Designing a minibinder against SarZ

Our target was SarZ, a bacterial transcriptional regulator of the helix-turn-helix type. The site we will be looking at lay mostly on its helices, with a few loop residues, and offered a mixture of polar, charged and hydrophobic side chains.

Here is the target sequence: MTKDNKFLTQFQTDSESIGFVFMKTYSSWHTNIKNCLKKQSITHPQFIVLATLAYLSQQPDEITQVILSNKTNIDVMTISQILENLEKKDYIKRSCSIKDSRAKSIQLTQKGLNKANETVPLVEQIDKDFFSTLQGDKEQFMKMLLTLLKTNMEG

And here is the starting design, a helical minibinder of 86 residues: DEAAELANLLVDEVAFDPEAARRMLFVYLNYKISRDPSYGSADRKRGLREARKGFREFMDAISSGKFFFPADVMRNLRELYRLILQ

Folding the sequences together gives this model.
Amino acid sequence: MTKDNKFLTQFQTDSESIGFVFMKTYSSWHTNIKNCLKKQSITHPQFIVLATLAYLSQQPDEITQVILSNKTNIDVMTISQILENLEKKDYIKRSCSIKDSRAKSIQLTQKGLNKANETVPLVEQIDKDFFSTLQGDKEQFMKMLLTLLKTNMEG
Amino acid sequence: DEAAELANLLVDEVAFDPEAARRMLFVYLNYKISRDPSYGSADRKRGLREARKGFREFMDAISSGKFFFPADVMRNLRELYRLILQ
């Protein structure tokens, strides 16, 4: 911005409010992700759950809806609905947990793993394109974001 | 069913806000019951009533500023309004 902000209140210029700019930036990034994933016939939360399952499946531990909820920060009842939709697409299977009779154990199918492997690079490319606009400032921006998260998540 | 599919999509679109997700999931599940012939007529009618009530309350909460969604999500919410409340 080449405009000199000499007004006494930042609330009179919404395009210069850091909160509004941050929200618009998030919305732009999120829209790019959703448009890409729509071509792949999955939603952003479905992708997040699928990718998280692919990551966690590298270990032998049982994966439950509570674990997915904690890892994704998506409510456990919403996770259940997302898993139902993924199961209809044959990306996952569910069975009763051997550790907790009220929990379901979640397994990634080969089709689900293939879908994760197809979509993760697409999302990674969108992130690269979006944030590479910052050029040499990208690493500083990441550090600033982590600072904000650390300070506000600990409150 | 066009409305059911849109409601299901909207659950995903608000999934990262837990309160919005719970509200939209309530709407979707009740609407789905209202369209499912395996339920009795009374249950289907109650499902539609609860879906409409829950969705009106959700739209009112959005209008009052409790939630803030991007334009594409708002467009889908307004379309669901047309399909089930209009």
């Amino acid at each position: 911005m080449t405009k000199d902000n000499k007004f006494l209140t930042q609330f009179q210029t919404d395009s210069e409010s850091i909160g509004f700019v941050f929200m618009k930036t998030y919305s732009s990034w999120h829209t790019n992700i959703k448009n890409c994933l729509k071509k792949q016939s999955i939603t952003h939360p479905q992708f997040i759950v699928l990718a998280t399952l692919a990551y966690l499946s590298q270990q032998p531990d049982e994966i439950t809806q509570v674990i997915l909820s904690n890892k994704t920060n998506i409510d456990v009842m919403t996770i259940s609905q997302i898993l139902e939709n993924l199961e209809k697409k044959d990306y996952i299977k569910r069975s009763c947990s051997i550790k907790d009779s009220r929990a379901k154990s979640i397994q990634l199918t080969q089709k689900g793993l293939n879908k994760a492997n197809e979509t993760v690079p697409l999302v990674e490319q969108i992130d690269k394109d979006f944030f590479s606009t910052l050029q040499g400032d990208k690493e500083q921006f990441m550090k600033m974001l982590l600072t904000l998260l650390k300070t506000n998540m600990e409150g | 069913d066009e409305a059911a599919e849109l409601a299901n999509l909207l659950v995903d679109e608000v999934a990262f806000d837990p309160e919005a997700a719970r509200r939209m999931l309530f709407v979707y599940l009740n609407y789905k019951i209202s369209r499912d012939p395996s339920y009795g007529s009374a249950d289907r009618k109650r499902g539609l009533r609860e879906a409409r009530k829950g969705f009106r309350e959700f739209m009112d909460a959005i209008s009052s500023g409790k939630f803030f969604f991007p334009a594409d999500v708002m467009r889908n919410l307004r379309e669901l309004y047309r399909l089930i409340l209009q």

All the structures and binding effects that follow were computed, not observed in an experiment. A script chose the changes, and each variant was made from, and compared with, the best design so far, which I will call the parent. The starting design could not be placed reliably on SarZ, so we began with no contacts to go on.

Variant 1. We started with D12H, replacing an aspartate in the binder's first helix, its partners unknown, with histidine. On this prediction, D12H would make binding weaker. The histidine could not be located against the target either. Losing the negative charge may have mattered, but there were no contacts to confirm it.

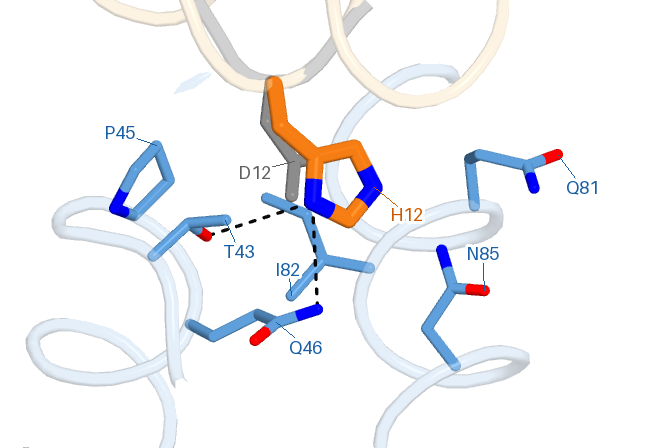
The binder's D12H change, with the old side chain in gray, the new one in orange, and target residues including T43, Q46 and N85 in blue. These views use one predicted model apiece and draw its polar contacts as dashes; the text follows the consensus of the predictions, so the two can differ.

Variant 2. Next came D12P in the binder's first helix together with D72G in its fourth, neither aspartate having a known partner. The variant showed poorer predicted binding, and its placement stayed uncertain. Proline and glycine both tend to destabilize helices, and each removed a negative charge here, so we could not single out either change.

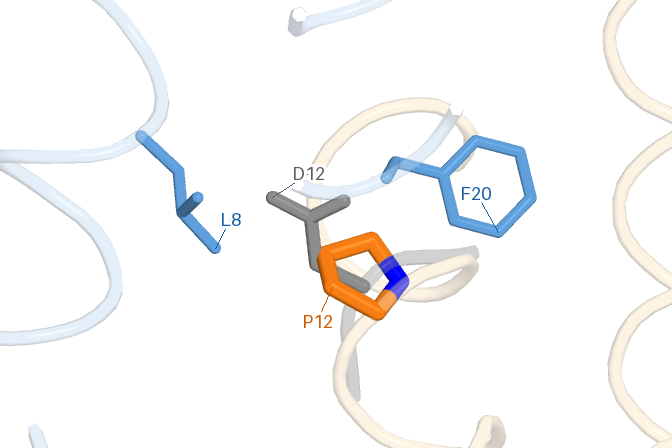
D12P, with the old binder laid onto the new pose and target residues L8 and F20 drawn.

Variant 3. F16N exchanged a phenylalanine in a binder loop, with no contacts yet assigned, for a small polar asparagine. It probably impaired binding, according to the prediction. No dependable complex emerged, so I can only suggest that the ring offered useful hydrophobic surface.

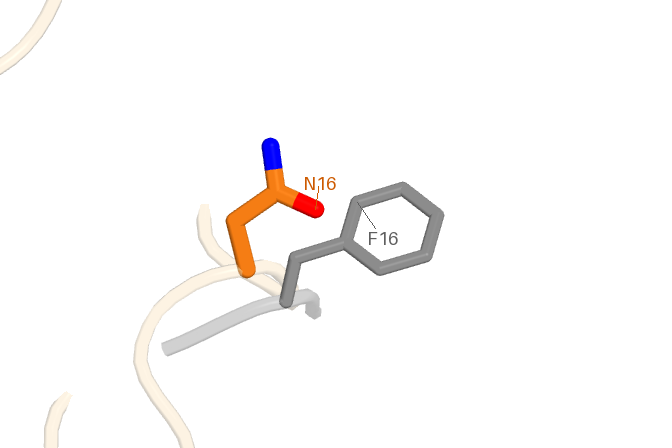
F16N, with the old binder laid onto the new pose and no target residue near enough to draw.

Variant 4. F68D put an aspartate in place of another of the binder's loop phenylalanines, whose surroundings were equally unclear. When this variant was assessed, its predicted binding was about on par with the parent's, and the parent was retained. The aspartate made no lasting contact with SarZ. At this stage, the position seemed to have little need of a ring.

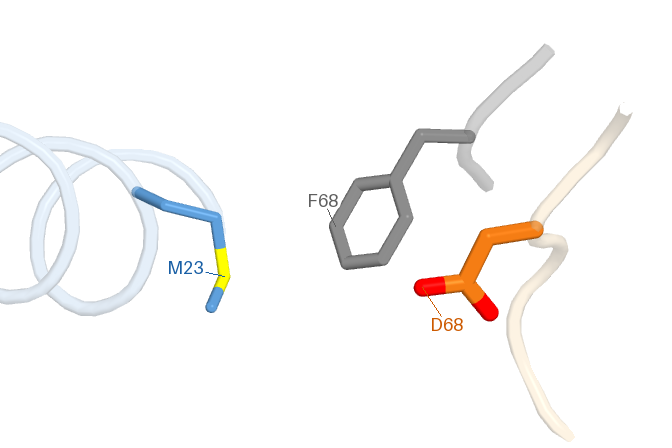
The binder's F68D change beside target residue M23.

Variant 5. Back at binder F16, still without known partners, F16H supplied a smaller and more polar aromatic ring. On this prediction, binding would be weaker. Again there was no trustworthy interface to read. Taken with the asparagine, though, the result suggested that phenylalanine's size or hydrophobicity mattered, and that having a ring was not enough.

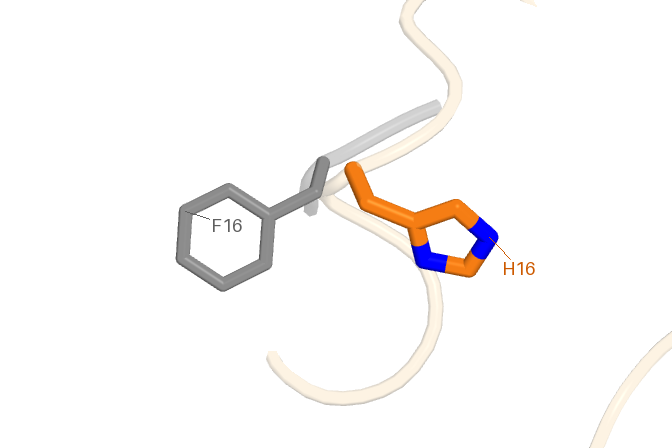
F16H, with the old binder superimposed on the new pose and no target residue within drawing range.

Variant 6. D72S changed only the aspartate in the binder's fourth helix, whose contacts remained undefined. The variant showed poorer computed binding, with no settled position on the target. Serine kept some polarity but gave up the charge, as glycine had, so an acid may have been useful here. Our parent was still the starting design.

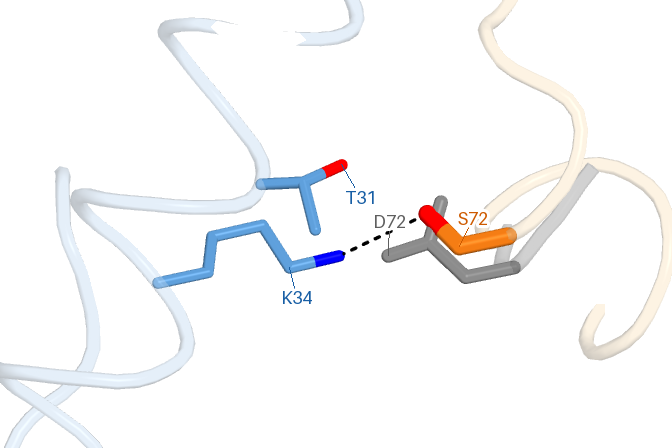
The binder's D72S change with target residues T31 and K34.

Variant 7. P18N replaced a proline at the start of the binder's second helix, again with no established contacts. By the prediction, it probably improved binding, and this variant became the parent. Now we had an interface to inspect. The asparagine hydrogen-bonded to the backbone of target N73 and D75 and rested against I74 and D75. Loops often leave backbone groups available to an amide side chain, and this pairing may have helped fix the binder in place. Lifting proline's constraint on the binder's own backbone may also have contributed.

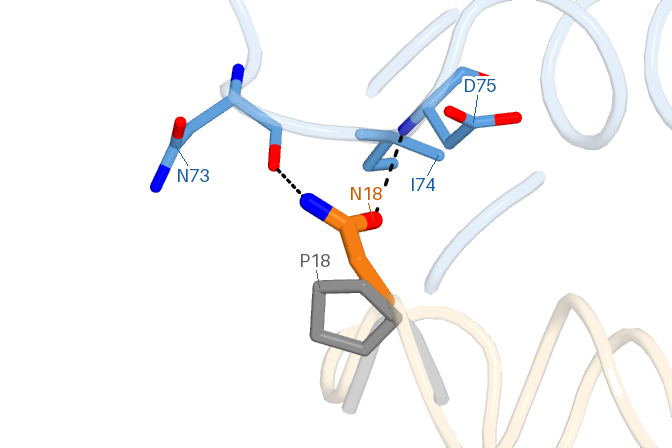
The binder's P18N change with target residues N73, I74 and D75.

Variant 8. D12E lengthened the acid in the binder's first helix by one methylene group. In the new parent, D12 hydrogen-bonded to target T43 and Q46 and lay against T43. Assessed against that parent, the variant's predicted binding was stronger, so the change was carried forward. Glutamate kept those contacts, added a hydrogen bond to target N85, and packed against Q46 and I82. The likely reason was reach: with the same charge on a longer arm, it could link separate stretches of the target.

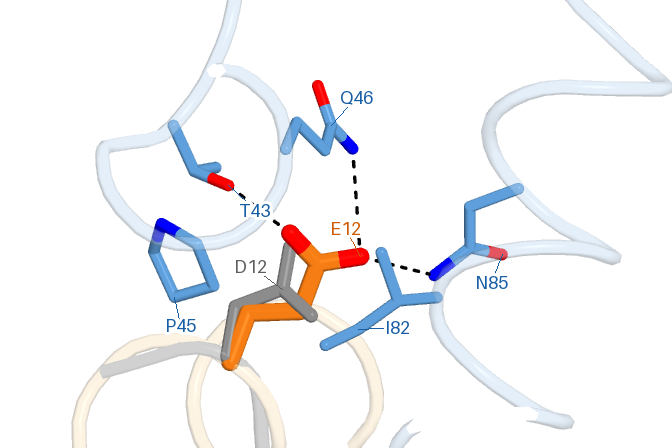
The binder's D12E change among target residues T43, P45, Q46, I82 and N85.

Variant 9. L25M altered a leucine in the binder's second helix that sat against target M77 and Q81. On this prediction, methionine would weaken binding. It still touched Q81 but no longer met M77. Both side chains are hydrophobic, so I would suspect shape, with branched leucine fitting this surface better than the slimmer, more flexible methionine.

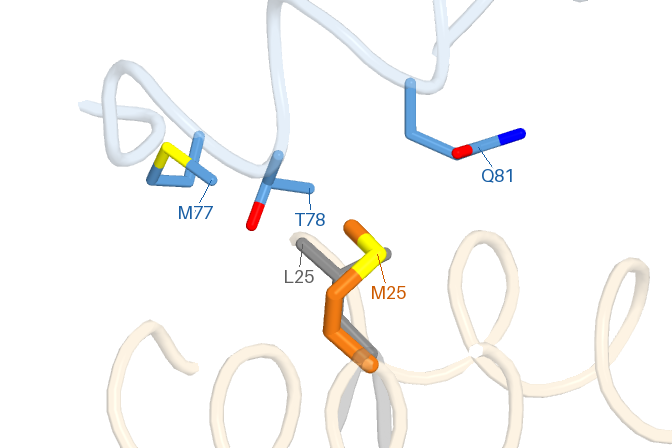
The binder's L25M change with target residues M77, T78 and Q81.

Variant 10. A21Q, a turn earlier on the same binder helix, put glutamine where alanine had rested on target T78. This variant showed far poorer predicted binding, and the binder could no longer be placed with any certainty. The helix probably approached SarZ so closely here that a methyl group fitted and a long polar side chain did not.

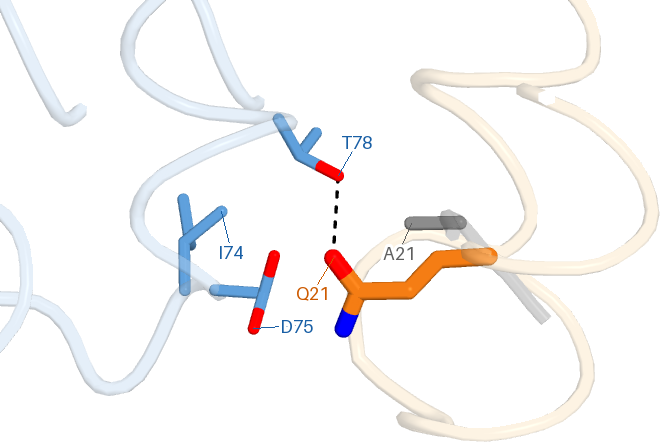
The binder's A21Q change with target residues I74, D75 and T78.

Variant 11. Here A4L in the binder's first helix came with P70E in a binder loop. Neither original residue had a consistent contact with SarZ. Together they probably improved binding, as modelled, and both passed into the new parent. The leucine found no steady partner, whereas the glutamate hydrogen-bonded to and packed against target H30 and formed a salt bridge with K34. An acid suits such a histidine and lysine patch, which made P70E the likelier contributor, although this variant could not separate the changes.

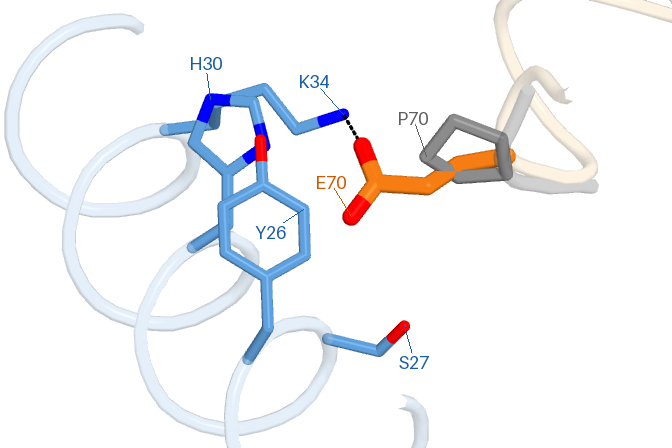
The binder's P70E change with target residues Y26, S27, H30 and K34.

Variant 12. A21G removed the binder methyl group that lay on target T78. Its binding was assessed as roughly equal to the parent's in the prediction, and alanine stayed. Glycine only grazed T78, while binder V11 picked up a contact with target Q81, perhaps in compensation. Set beside the glutamine result, this suggested that being small mattered more at position 21 than the methyl contact itself.

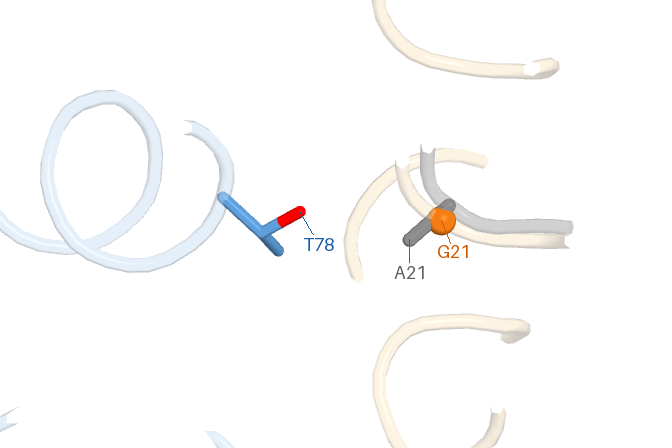
The binder's A21G change beside target residue T78.

Variant 13. A3G made the same substitution near the beginning of the binder's first helix, where the alanine had no regular contact with SarZ. On this prediction, binding would be essentially no different, so the parent stood. Glycine did not engage the target either, presumably because the position lay outside the interface.

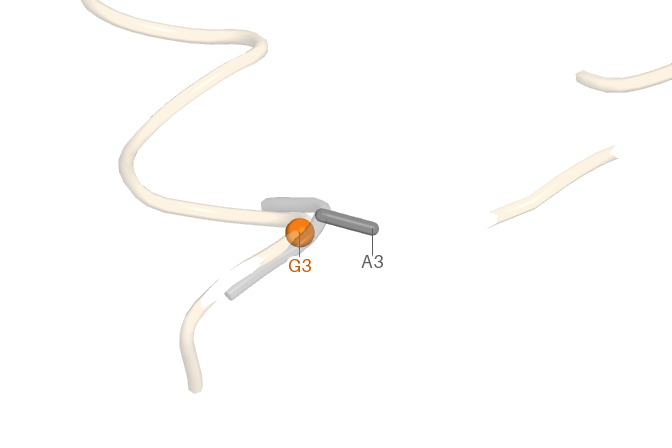
The binder's A3G change, with no target residue close enough to show.

Variant 14. A15T introduced threonine at a binder loop position where alanine nestled against target P45. The variant showed much poorer predicted binding. Notice that threonine touched more of the target, adding I74 and T78 to P45. Meanwhile, binder N18 lost its hydrogen bond to the backbone of target N73. The branched side chain may have acted as a wedge, making contacts of its own while disturbing a more valuable one nearby.

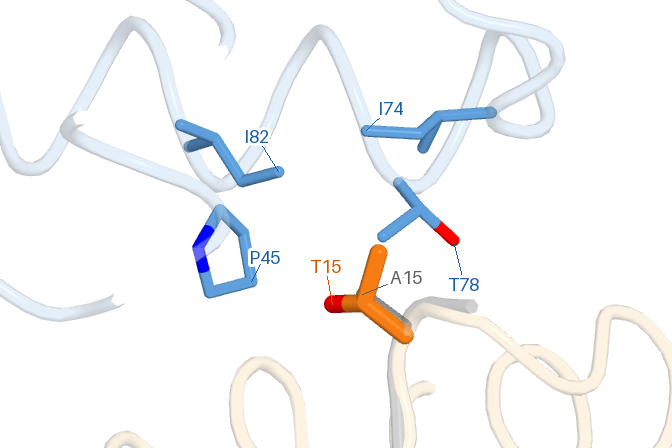
The binder's A15T change among target residues P45, I74, T78 and I82.

Variant 15. E57D shortened an acid in the binder's third helix that had no stable partner on SarZ. It probably made little or no difference to modelled binding and was not kept. The aspartate likewise stayed out of steady contact, so side-chain length seemed unimportant here.

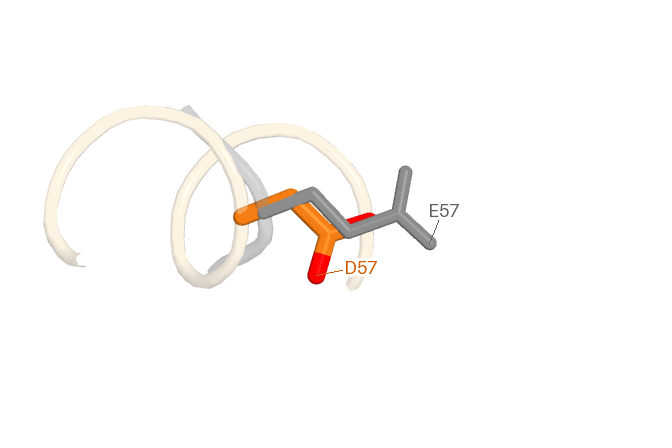
The binder's E57D change, with no target residue near enough to be included.

Variant 16. L9Y and E12D came together in the binder's first helix. L9 only brushed target T43, while E12 hydrogen-bonded to T43, Q46 and N85 and leaned on Q46 and I82. For this pair, predicted binding was weaker than the parent's. Tyrosine settled against T43. Aspartate also touched T43 and kept the hydrogen bonds to T43 and Q46, but lost the bond to N85 and the packing against Q46 and I82. That agreed with our earlier argument about reach, though a cost from tyrosine could not be excluded.

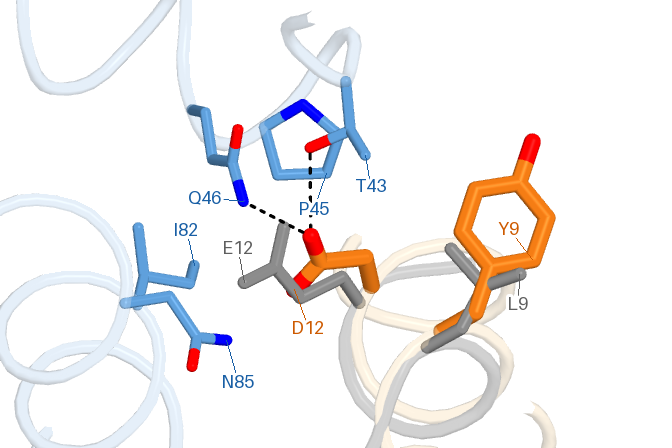
The binder's E12D and L9Y changes with target residues T43, P45, Q46, I82 and N85.

Variant 17. E70T placed threonine in the binder loop where glutamate had hydrogen-bonded to target H30, packed against it, and paired with K34. On this prediction, E70T would make binding weaker. Threonine lost those interactions and touched target S27 instead, while binder F68 gained a contact with target Y26. The new packing apparently could not replace the hydrogen bond and salt bridge. Because only position 70 changed, this supported a role for the glutamate itself.

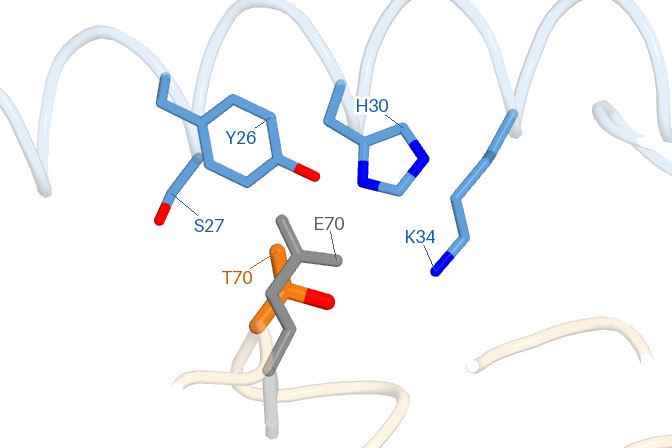
The binder's E70T change with target residues Y26, S27, H30 and K34.

That left variant 11 as the best design overall. It carried A4L, D12E, P18N and P70E, had a confidently modelled interface, and was predicted to bind far better than the starting design.

Here is its sequence: DEALELANLLVEEVAFDNEAARRMLFVYLNYKISRDPSYGSADRKRGLREARKGFREFMDAISSGKFFFEADVMRNLRELYRLILQ

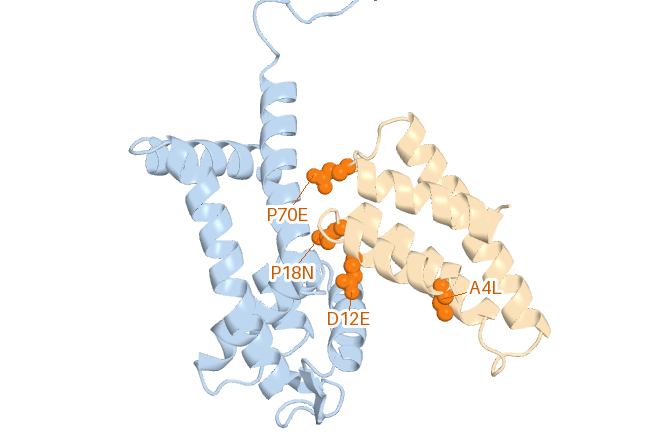
The whole final complex, with the target in pale blue, the binder in pale orange, and side chains that differ from the start as orange spheres.

So what did SarZ want from a binder? The predictions favored well-placed polar side chains: an asparagine at binder position 18 for the backbone of target N73 and D75, a glutamate at 12 long enough to span target T43, Q46 and N85, and a glutamate at 70 facing target H30 and K34. Binder D72 also formed a salt bridge with K34 in the final complex, a possible reason why the variants lacking it fared worse. Other polar contacts went untested, among them binder N8 with target Q81 and N85, binder R22 with target D75, and binder K32 with target E84.

Around those anchors, the predictions favored a close hydrophobic fit. Binder F16 ended up against target H44, P45, I48 and I74, a largely nonpolar patch that plausibly explained its preference for phenylalanine, and leucine at binder position 25 covered target M77 and Q81. Binder positions 15 and 21 did best when small, with alanine at both and glycine tolerated at 21. The things to avoid, on these predictions, were extra bulk at 15 or 21, a polar residue at 16, methionine at 25, a shorter acid at 12, and the loss of the negative charge at 12, 70 or 72.